Side-chain swaps in a minibinder against a PadR family regulator

The target was a PadR family transcriptional regulator from Micrococcales.

Target sequence: MTDADPLWPTPWVRGAMGTALLAVLAEEPLHGYAIAERLAERGLGRPKGGSLYPLLNSLEQQGAIAASWSQGDSGPGRRTYRLTDVGRERLSRERDDWHRLVAALDPASPTAQIQEDAR

Starting binder sequence: MTKEEIVIEMVNRFVEERKDIGDEELLFMAAEEFVHKYIRPLGQELADLGWVRYDELLDELKQ

The predicted pose of the binder on its target:
């Protein structure tokens, strides 16, 4: 029926949501509804507005994303978010940190071996 | 009325006027515009409250 259910426990999704928002926007600029769809497609569930917008506003205040308004031709306008250079650097660091976290949880994993070799 | 009570009523009326649209994406986009234009100028915490209220009303409509 719906594709909104997350594949992971709620605490894991909450911990990953900031990185996931950056990752989705690294692919292309998106408006809020589309961001929620992309998160659901990644198995992270569809956040509601009360969860999504405080995170987006926080990332915008920190300079990691930027937003612009476009007026709708025959419907409501929309706010489109895009990743900034600061946001791209932050995403790169957070991805590295997530890999290091996996290595800490499972030192024998392929991810842990890659991080160890890269030093 | 407090500012919070005013915002809750603004969102109540917004949804009531549009509850028969049937297109959840269109309603969400209209809500984003409404919160940005009419609530966010009153303060970011009030805009966050507006979204929480919107979510509550949408959950009620889906029951």
């Amino acid at each position: 029926m719906t594709d909104a259910d997350p594949l992971w426990p709620t605490p894991w999704v909450r911990g990953a949501m900031g990185t996931a928002l950056l990752a989705v926007l690294a692919e292309e600029p998106l408006h809020g509804y589309a961001i929620a769809e992309r998160l659901a497609e990644r198995g992270l569930g569809r956040p509601k507005g009360g969860s999504l917008y405080p995170l987006l506003n926080s990332l915008e205040q920190q300079g990691a994303i930027a937003a612009s308004w476009s007026q709708g031709d025959s419907g409501p306008g929309r706010r489109t978010y895009r990743l900034t250079d600061v946001g791209r650097e932050r995403l790169s660091r957070e991805r590295d940190d997530w890999h290091r976290l996996v290595a800490a949880l499972d030192p024998a994993s392929p991810t842990a071996q890659i991080q160890e070799d890269a030093r | 009325m407090t500012k919070e009570e005013i915002v809750i009523e603004m969102v109540n009326r917004f949804v009531e006027e549009r509850k028969d649209i049937g297109d959840e994406e269109l309603l969400f986009m209209a809500a984003e515009e409404f919160v940005h234009k009419y609530i966010r100028p009153l303060g970011q915490e009030l805009a966050d409250l507006g979204w929480v209220r919107y979510d509550e009303l949408l959950d009620e409509l889906k029951q």

All structures and changes in binding described here were predicted by computation, and none was checked by measurement.

The first round made the swap E33→Y in the binder, whose glutamate had rested against target W69 and P76 and hydrogen-bonded to the backbone of G77. Taken alone, the variant was predicted to bind about as tightly as the starting design, which remained the incumbent, or best design so far. Tyrosine kept both packing partners but lost the hydrogen bond, and binder L26 and M29 left P76. Packing by the ring may have offset those losses.

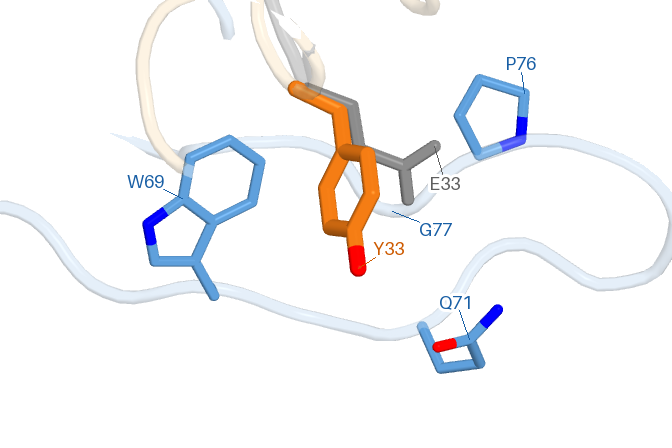
E33→Y beside target W69, P76 and G77, with the old side chain gray, the new one orange and target residues blue. These views use one predicted model apiece and draw its polar contacts as dashes; the discussion ignores those that don't recur across predictions.

Round two tried E32→R, replacing a glutamate that packed against target Y53 and hydrogen-bonded to it. The variant was predicted to perform far worse than the incumbent. No reliable bound arrangement emerged, perhaps because a long, positive side chain was ill suited to a site near target R79.

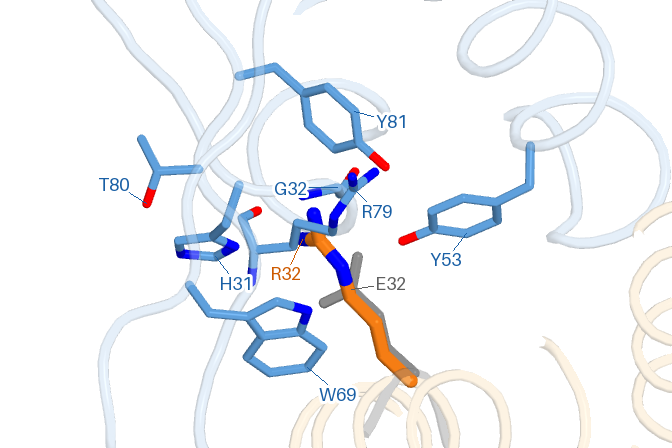
E32→R laid onto the earlier design's pose, near target Y53, R79 and Y81.

Round three examined H36→F + D48→M + W51→L. The histidine had packed against and hydrogen-bonded to target W69, the aspartate had touched P54, and the tryptophan had lain against G49 and Y53. Modelled binding was greatly diminished. The binder could not be placed with confidence, and the three swaps could not be judged separately.

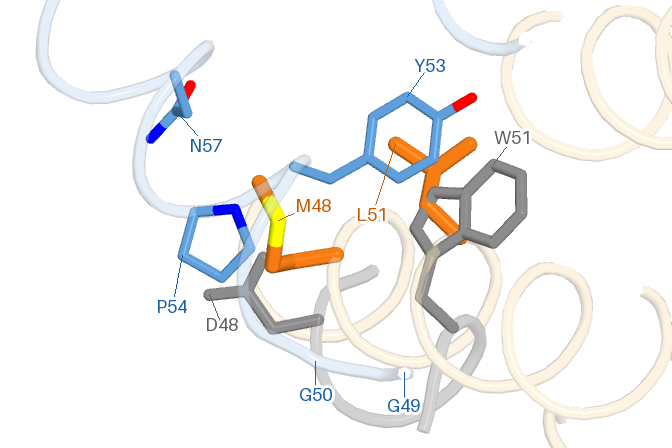
D48→M and W51→L with target G49, Y53 and P54.

Round four made M29→D, where methionine had leaned on target P76 and R78. The variant gained predicted affinity and became the incumbent. Aspartate gave up P76 but stayed against R78 and formed a salt bridge with it. A carboxylate probably complemented the arginine better than a neutral, oily chain had.

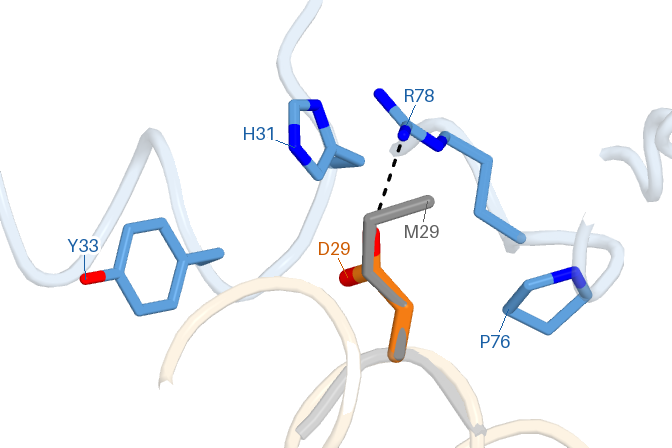
M29→D with target P76 and R78.

Round five, with D29 carried forward, used E32→D to shorten the acid bonded to target Y53. By itself, this swap was expected to leave binding about as tight, and the incumbent stayed. Aspartate kept Y53 and added a hydrogen bond to target Y81 and a salt bridge to R79. Other contacts shifted too, and the gains may have been cancelled as binder A30 and E33 lost their hold on the target loop carrying P76 and G77.

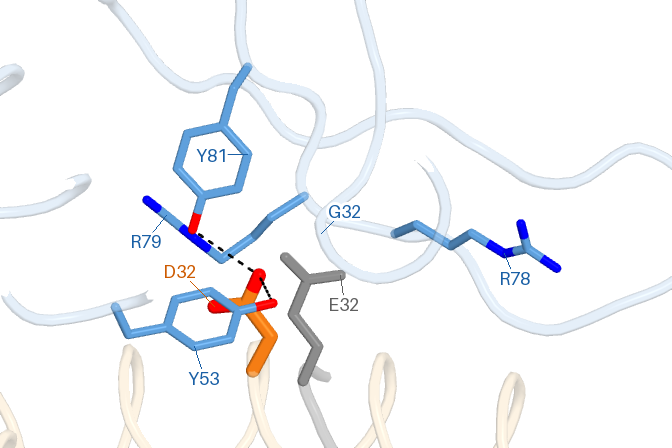
E32→D among target Y53, R79 and Y81.

Round six combined E24→L + H36→I + R40→Y. In the incumbent, E24 grazed target Y33, H36 packed against W69 and R79 and hydrogen-bonded to the latter, and R40 sat near the like charge of R79. Against the target, the variant performed worse in the prediction. Leucine still only brushed Y33, isoleucine kept only W69, and tyrosine bonded to target N57, which binder Q44 no longer touched. Losing the contacts with R79 may have outweighed any relief from charge repulsion.

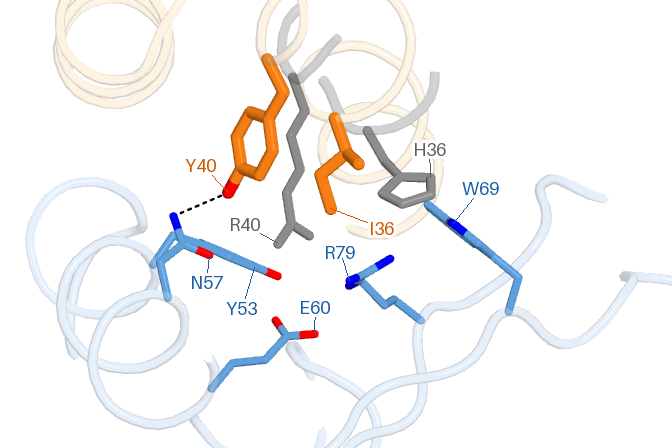
H36→I and R40→Y with target N57, W69 and R79.

Round seven examined W51→N, removing the ring that lay against target G49 and Y53. Predicted binding was sharply diminished. Asparagine touched only target G50, and among other shifts binder E32 lost its hydrogen bond to Y53. A small amide probably could not replace the broad surface that tryptophan laid over glycine and tyrosine.

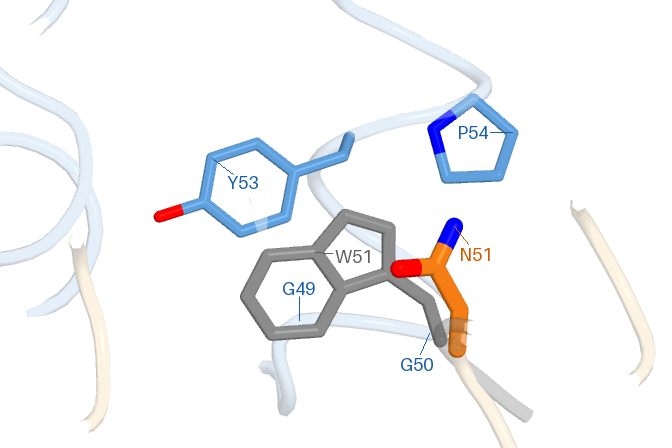
W51→N with target G49, G50 and Y53.

Round eight brought together E25→K + E32→D + R40→S, at binder positions that had respectively touched target Y33, bonded to Y53 and approached R79. The variant lost predicted affinity. Lysine kept Y33 and paired with target E37, aspartate kept Y53, serine found no lasting partner, and binder L26 left P76. E32→D had been neutral alone, which pointed to the other swaps or to the combination, but the contacts gave no clear cause.

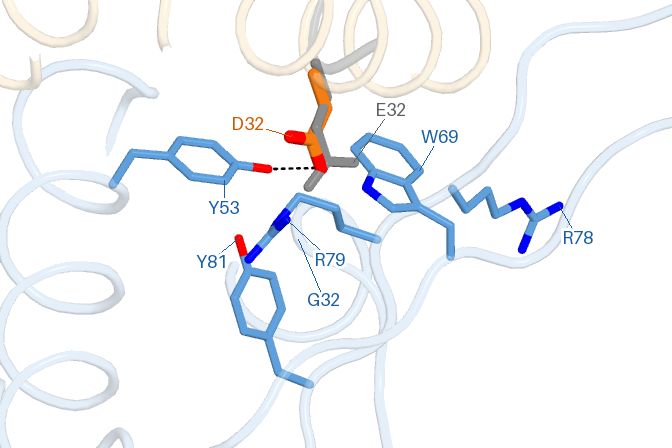
E32→D with target Y53, W69, R79 and Y81.

Round nine tried E25→D + E33→Y + D59→N. Binder E25 had touched target Y33, E33 had engaged W69, P76 and G77, and D59 had formed a salt bridge with K48. Taken together, the swaps were expected to make binding far less tight. No dependable complex was obtained. Since E33→Y had been tolerated in the starting design, the shorter acid at 25 and the missing charge at 59 were plausible causes, though neither was isolated.

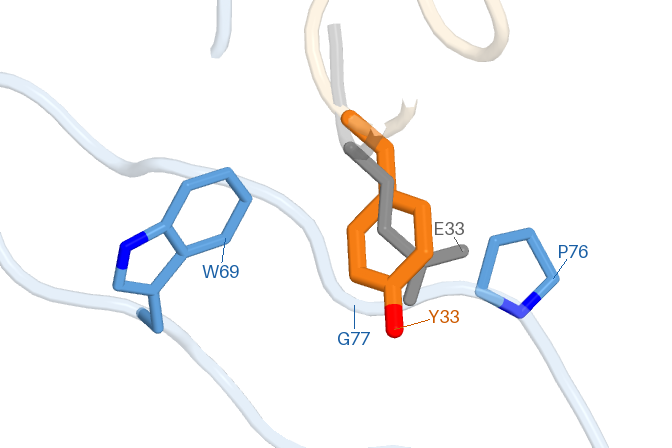
E33→Y with target W69, P76 and G77.

Round ten made H36→K + W51→H + D55→T. The histidine had engaged target W69 and R79, the tryptophan had covered G49 and Y53, and the aspartate had touched K48 while hydrogen-bonding to the backbone of G49 and G50. The variant was computed to perform far worse than the incumbent. Its position on the target was uncertain, possibly because both binder residues that held G49 had changed at once.

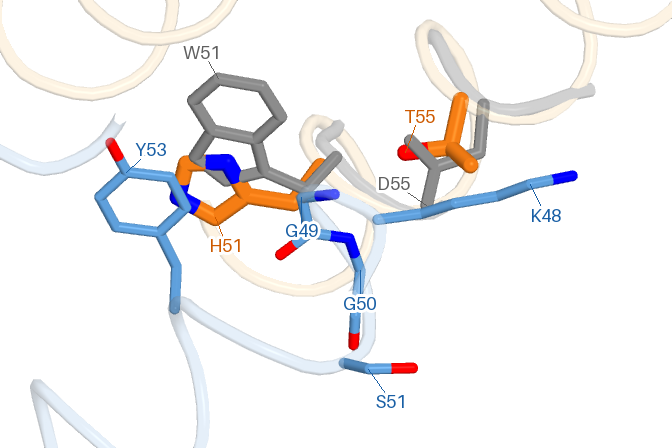
D55→T and W51→H laid onto the earlier design's pose, near target K48, G49, G50 and Y53.

Round eleven examined L26→F + D29→E + Q44→R, where the old residues had met target P76, R78 and N57 respectively. Binding was diminished in the model. Phenylalanine kept P76, and arginine added a hydrogen bond to the backbone of N57. Glutamate preserved the salt bridge but no longer packed against R78, so the shorter acid may have fitted better, although the other swaps could also have been responsible.

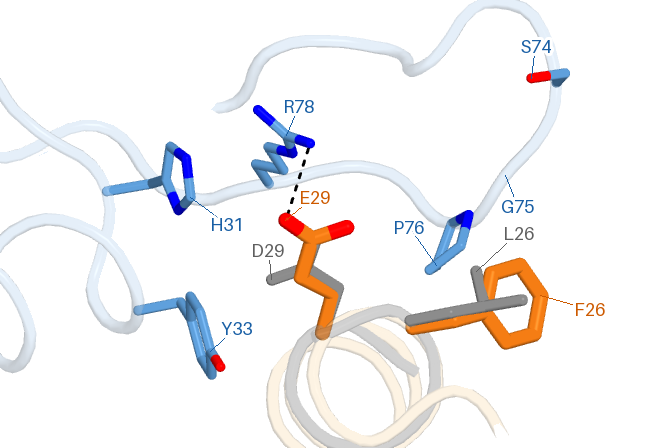
D29→E and L26→F with target P76 and R78.

Round twelve combined A30→V + D55→E + K62→D. The alanine had touched target P76, the aspartate had held K48 and the backbone of G49 and G50, and the lysine had no regular partner. The variant's computed affinity fell. Valine kept P76 and the new aspartate just grazed K48, while glutamate packed against K48 and G50 but moved its hydrogen bonding to the backbone of target S51. The longer acid may have been out of register with the glycines, but it was not tested alone.

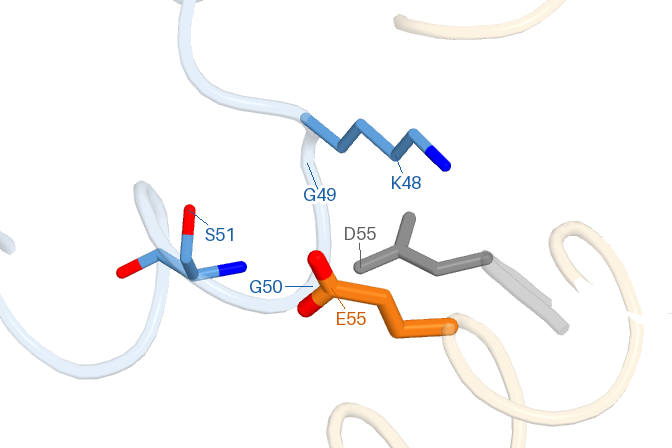
D55→E with target K48, G49, G50 and S51.

Round thirteen made W51→V at the binder's contact with target G49 and Y53. Taken alone, the variant was predicted to bind far less tightly than the incumbent. It found no convincing placement. Since both valine and asparagine had fared badly here, the site appeared to need a large, flat ring more than hydrophobic character alone.

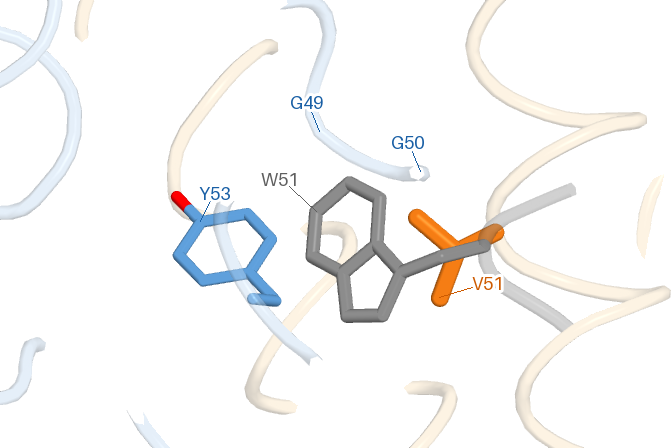
W51→V with target G49, G50 and Y53.

Round fourteen tried E33→V + R40→H + D55→H. The two acids had hydrogen-bonded to the target backbone, E33 at G77 and D55 at G49 and G50, while the arginine had lain near R79. Against the target, predicted performance was far worse. No trustworthy contacts could be read. Removing both backbone-binding carboxylates was one possible cause, although the bond to G77 had seemed dispensable in the first round.

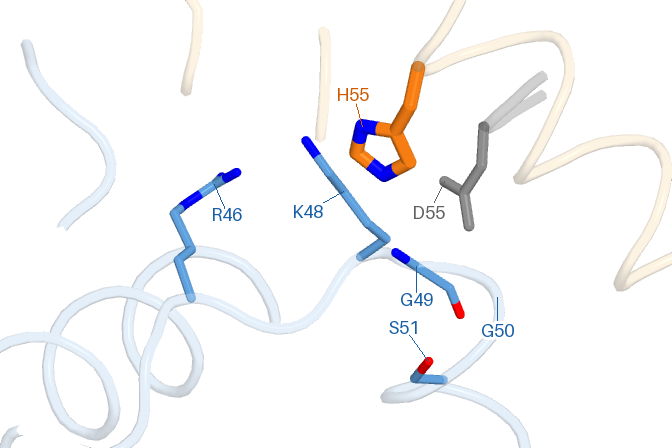
D55→H with target K48, G49 and G50.

Round fifteen examined E25→F, replacing a glutamate that lay against target Y33. Computed binding was greatly diminished. Phenylalanine still touched Y33, and the only contact lost was between binder L26 and target P76. A rigid ring may have suited this position less than a flexible polar chain, but the contacts did not explain so large a drop.

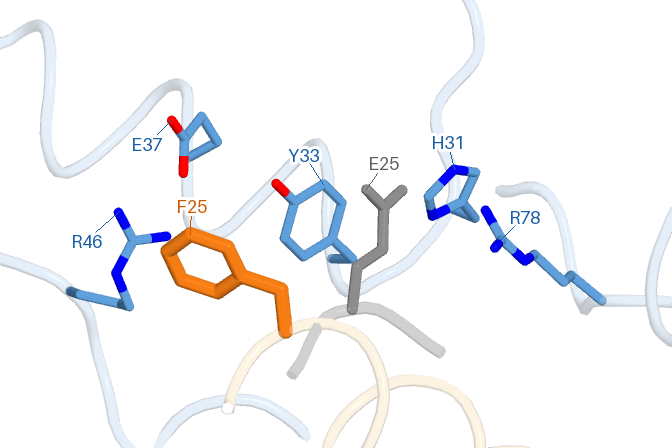
E25→F with target H31, Y33 and R78.

Round sixteen made E25→K + H36→Y + D48→N. The glutamate had touched target Y33, the histidine W69 and R79, and the aspartate P54. The variant gained predicted affinity and became the incumbent, carrying all three swaps forward. Each new residue kept those packing partners, while binder K37 reached W69 and A30 left P76. The larger ring at 36 may have covered W69 and R79 better, but no swap could be credited alone. The gain came even though the hydrogen bond to R79 was lost and the new lysine sat near the positive charge of target R78.

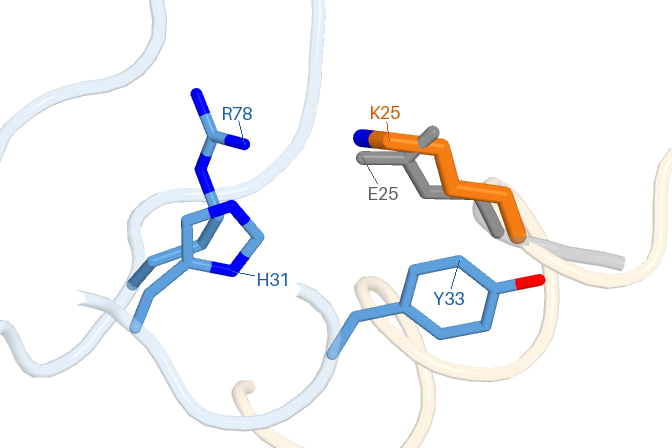
E25→K with target H31, Y33 and R78.

Round seventeen tried D29→V + E32→Y + D59→Y on the new incumbent. Binder D29 and D59 had formed salt bridges with target R78 and K48, and E32 had bonded to Y53. As a set, the swaps were expected to loosen binding greatly. The complex could not be modelled with confidence, plausibly because three acids had been stripped from a face that met several basic target residues.

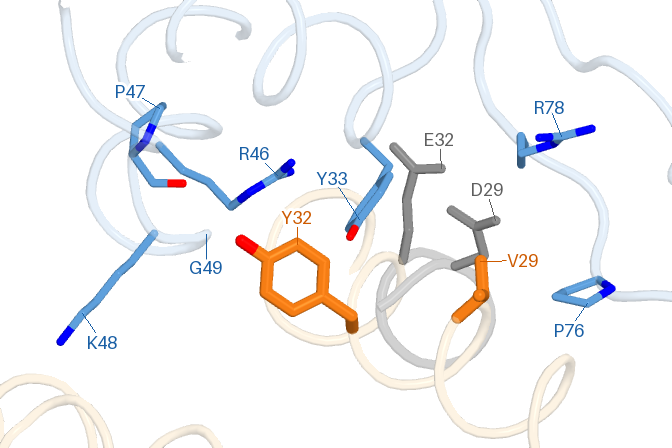
E32→Y and D29→V laid onto the earlier design's pose, with target Y33, K48, P76 and R78.

Round eighteen combined E17→G + D29→P + Y36→H. The glutamate had made no stable contact with the target, the aspartate had paired with R78, and the tyrosine had rested on W69 and R79. The variant was predicted to perform far worse than the incumbent, and its binding mode was unresolved. Proline removed the charge that paired with R78, and both proline and glycine may have destabilized the binder's helices.

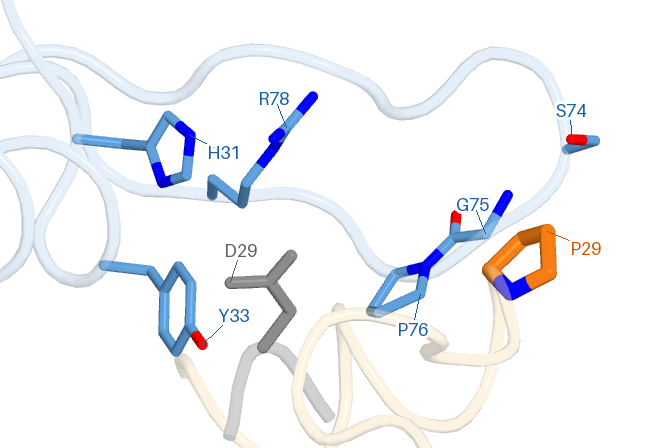
D29→P laid onto the earlier design's pose, near target P76 and R78.

The best design overall came from round sixteen. It carried E25→K + M29→D + H36→Y + D48→N and was predicted to bind far better than the start.

Final binder sequence: MTKEEIVIEMVNRFVEERKDIGDEKLLFDAAEEFVYKYIRPLGQELANLGWVRYDELLDELKQ

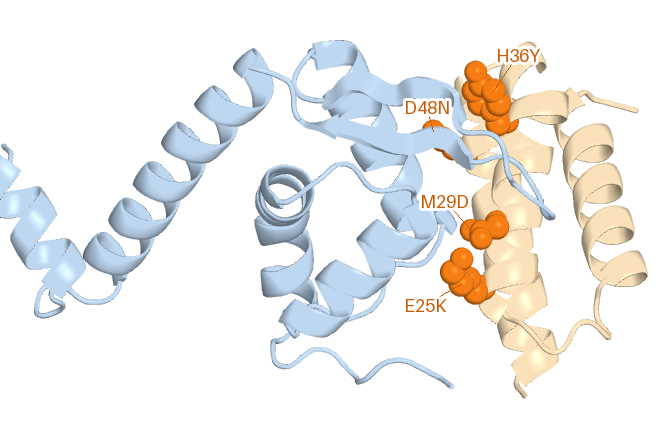
The whole final complex, with the target pale blue, the binder pale orange and side chains that differ from the start as orange spheres.

Against this target, the predictions favored two binder helices presenting well-placed acids and aromatic rings. On the binder's third helix, they called for the broad ring of W51 over target G49 and Y53. Beside it, they favored the short acid D55 at the backbone of target G49 and G50, and D59 opposite target K48, although these two were changed only in combinations.

On the second helix, the clearest preference was for aspartate at 29, paired with target R78, and an acid of either length at 32, bonded to target Y53. Binder F28 lay against target Y33 and Y53 but was never varied. Position 33 accepted glutamate or, in the starting design, tyrosine against target W69 and P76. Binder K25 and Y36, together with N48 on the third helix, were favored only as a group.

The predictions argued against smaller residues at 51, arginine at 32 and phenylalanine at 25, and less directly against removing several interface acids together or placing proline and glycine in the helices. They did not reward every added hydrogen bond or salt bridge, since a new contact often came with the loss of another.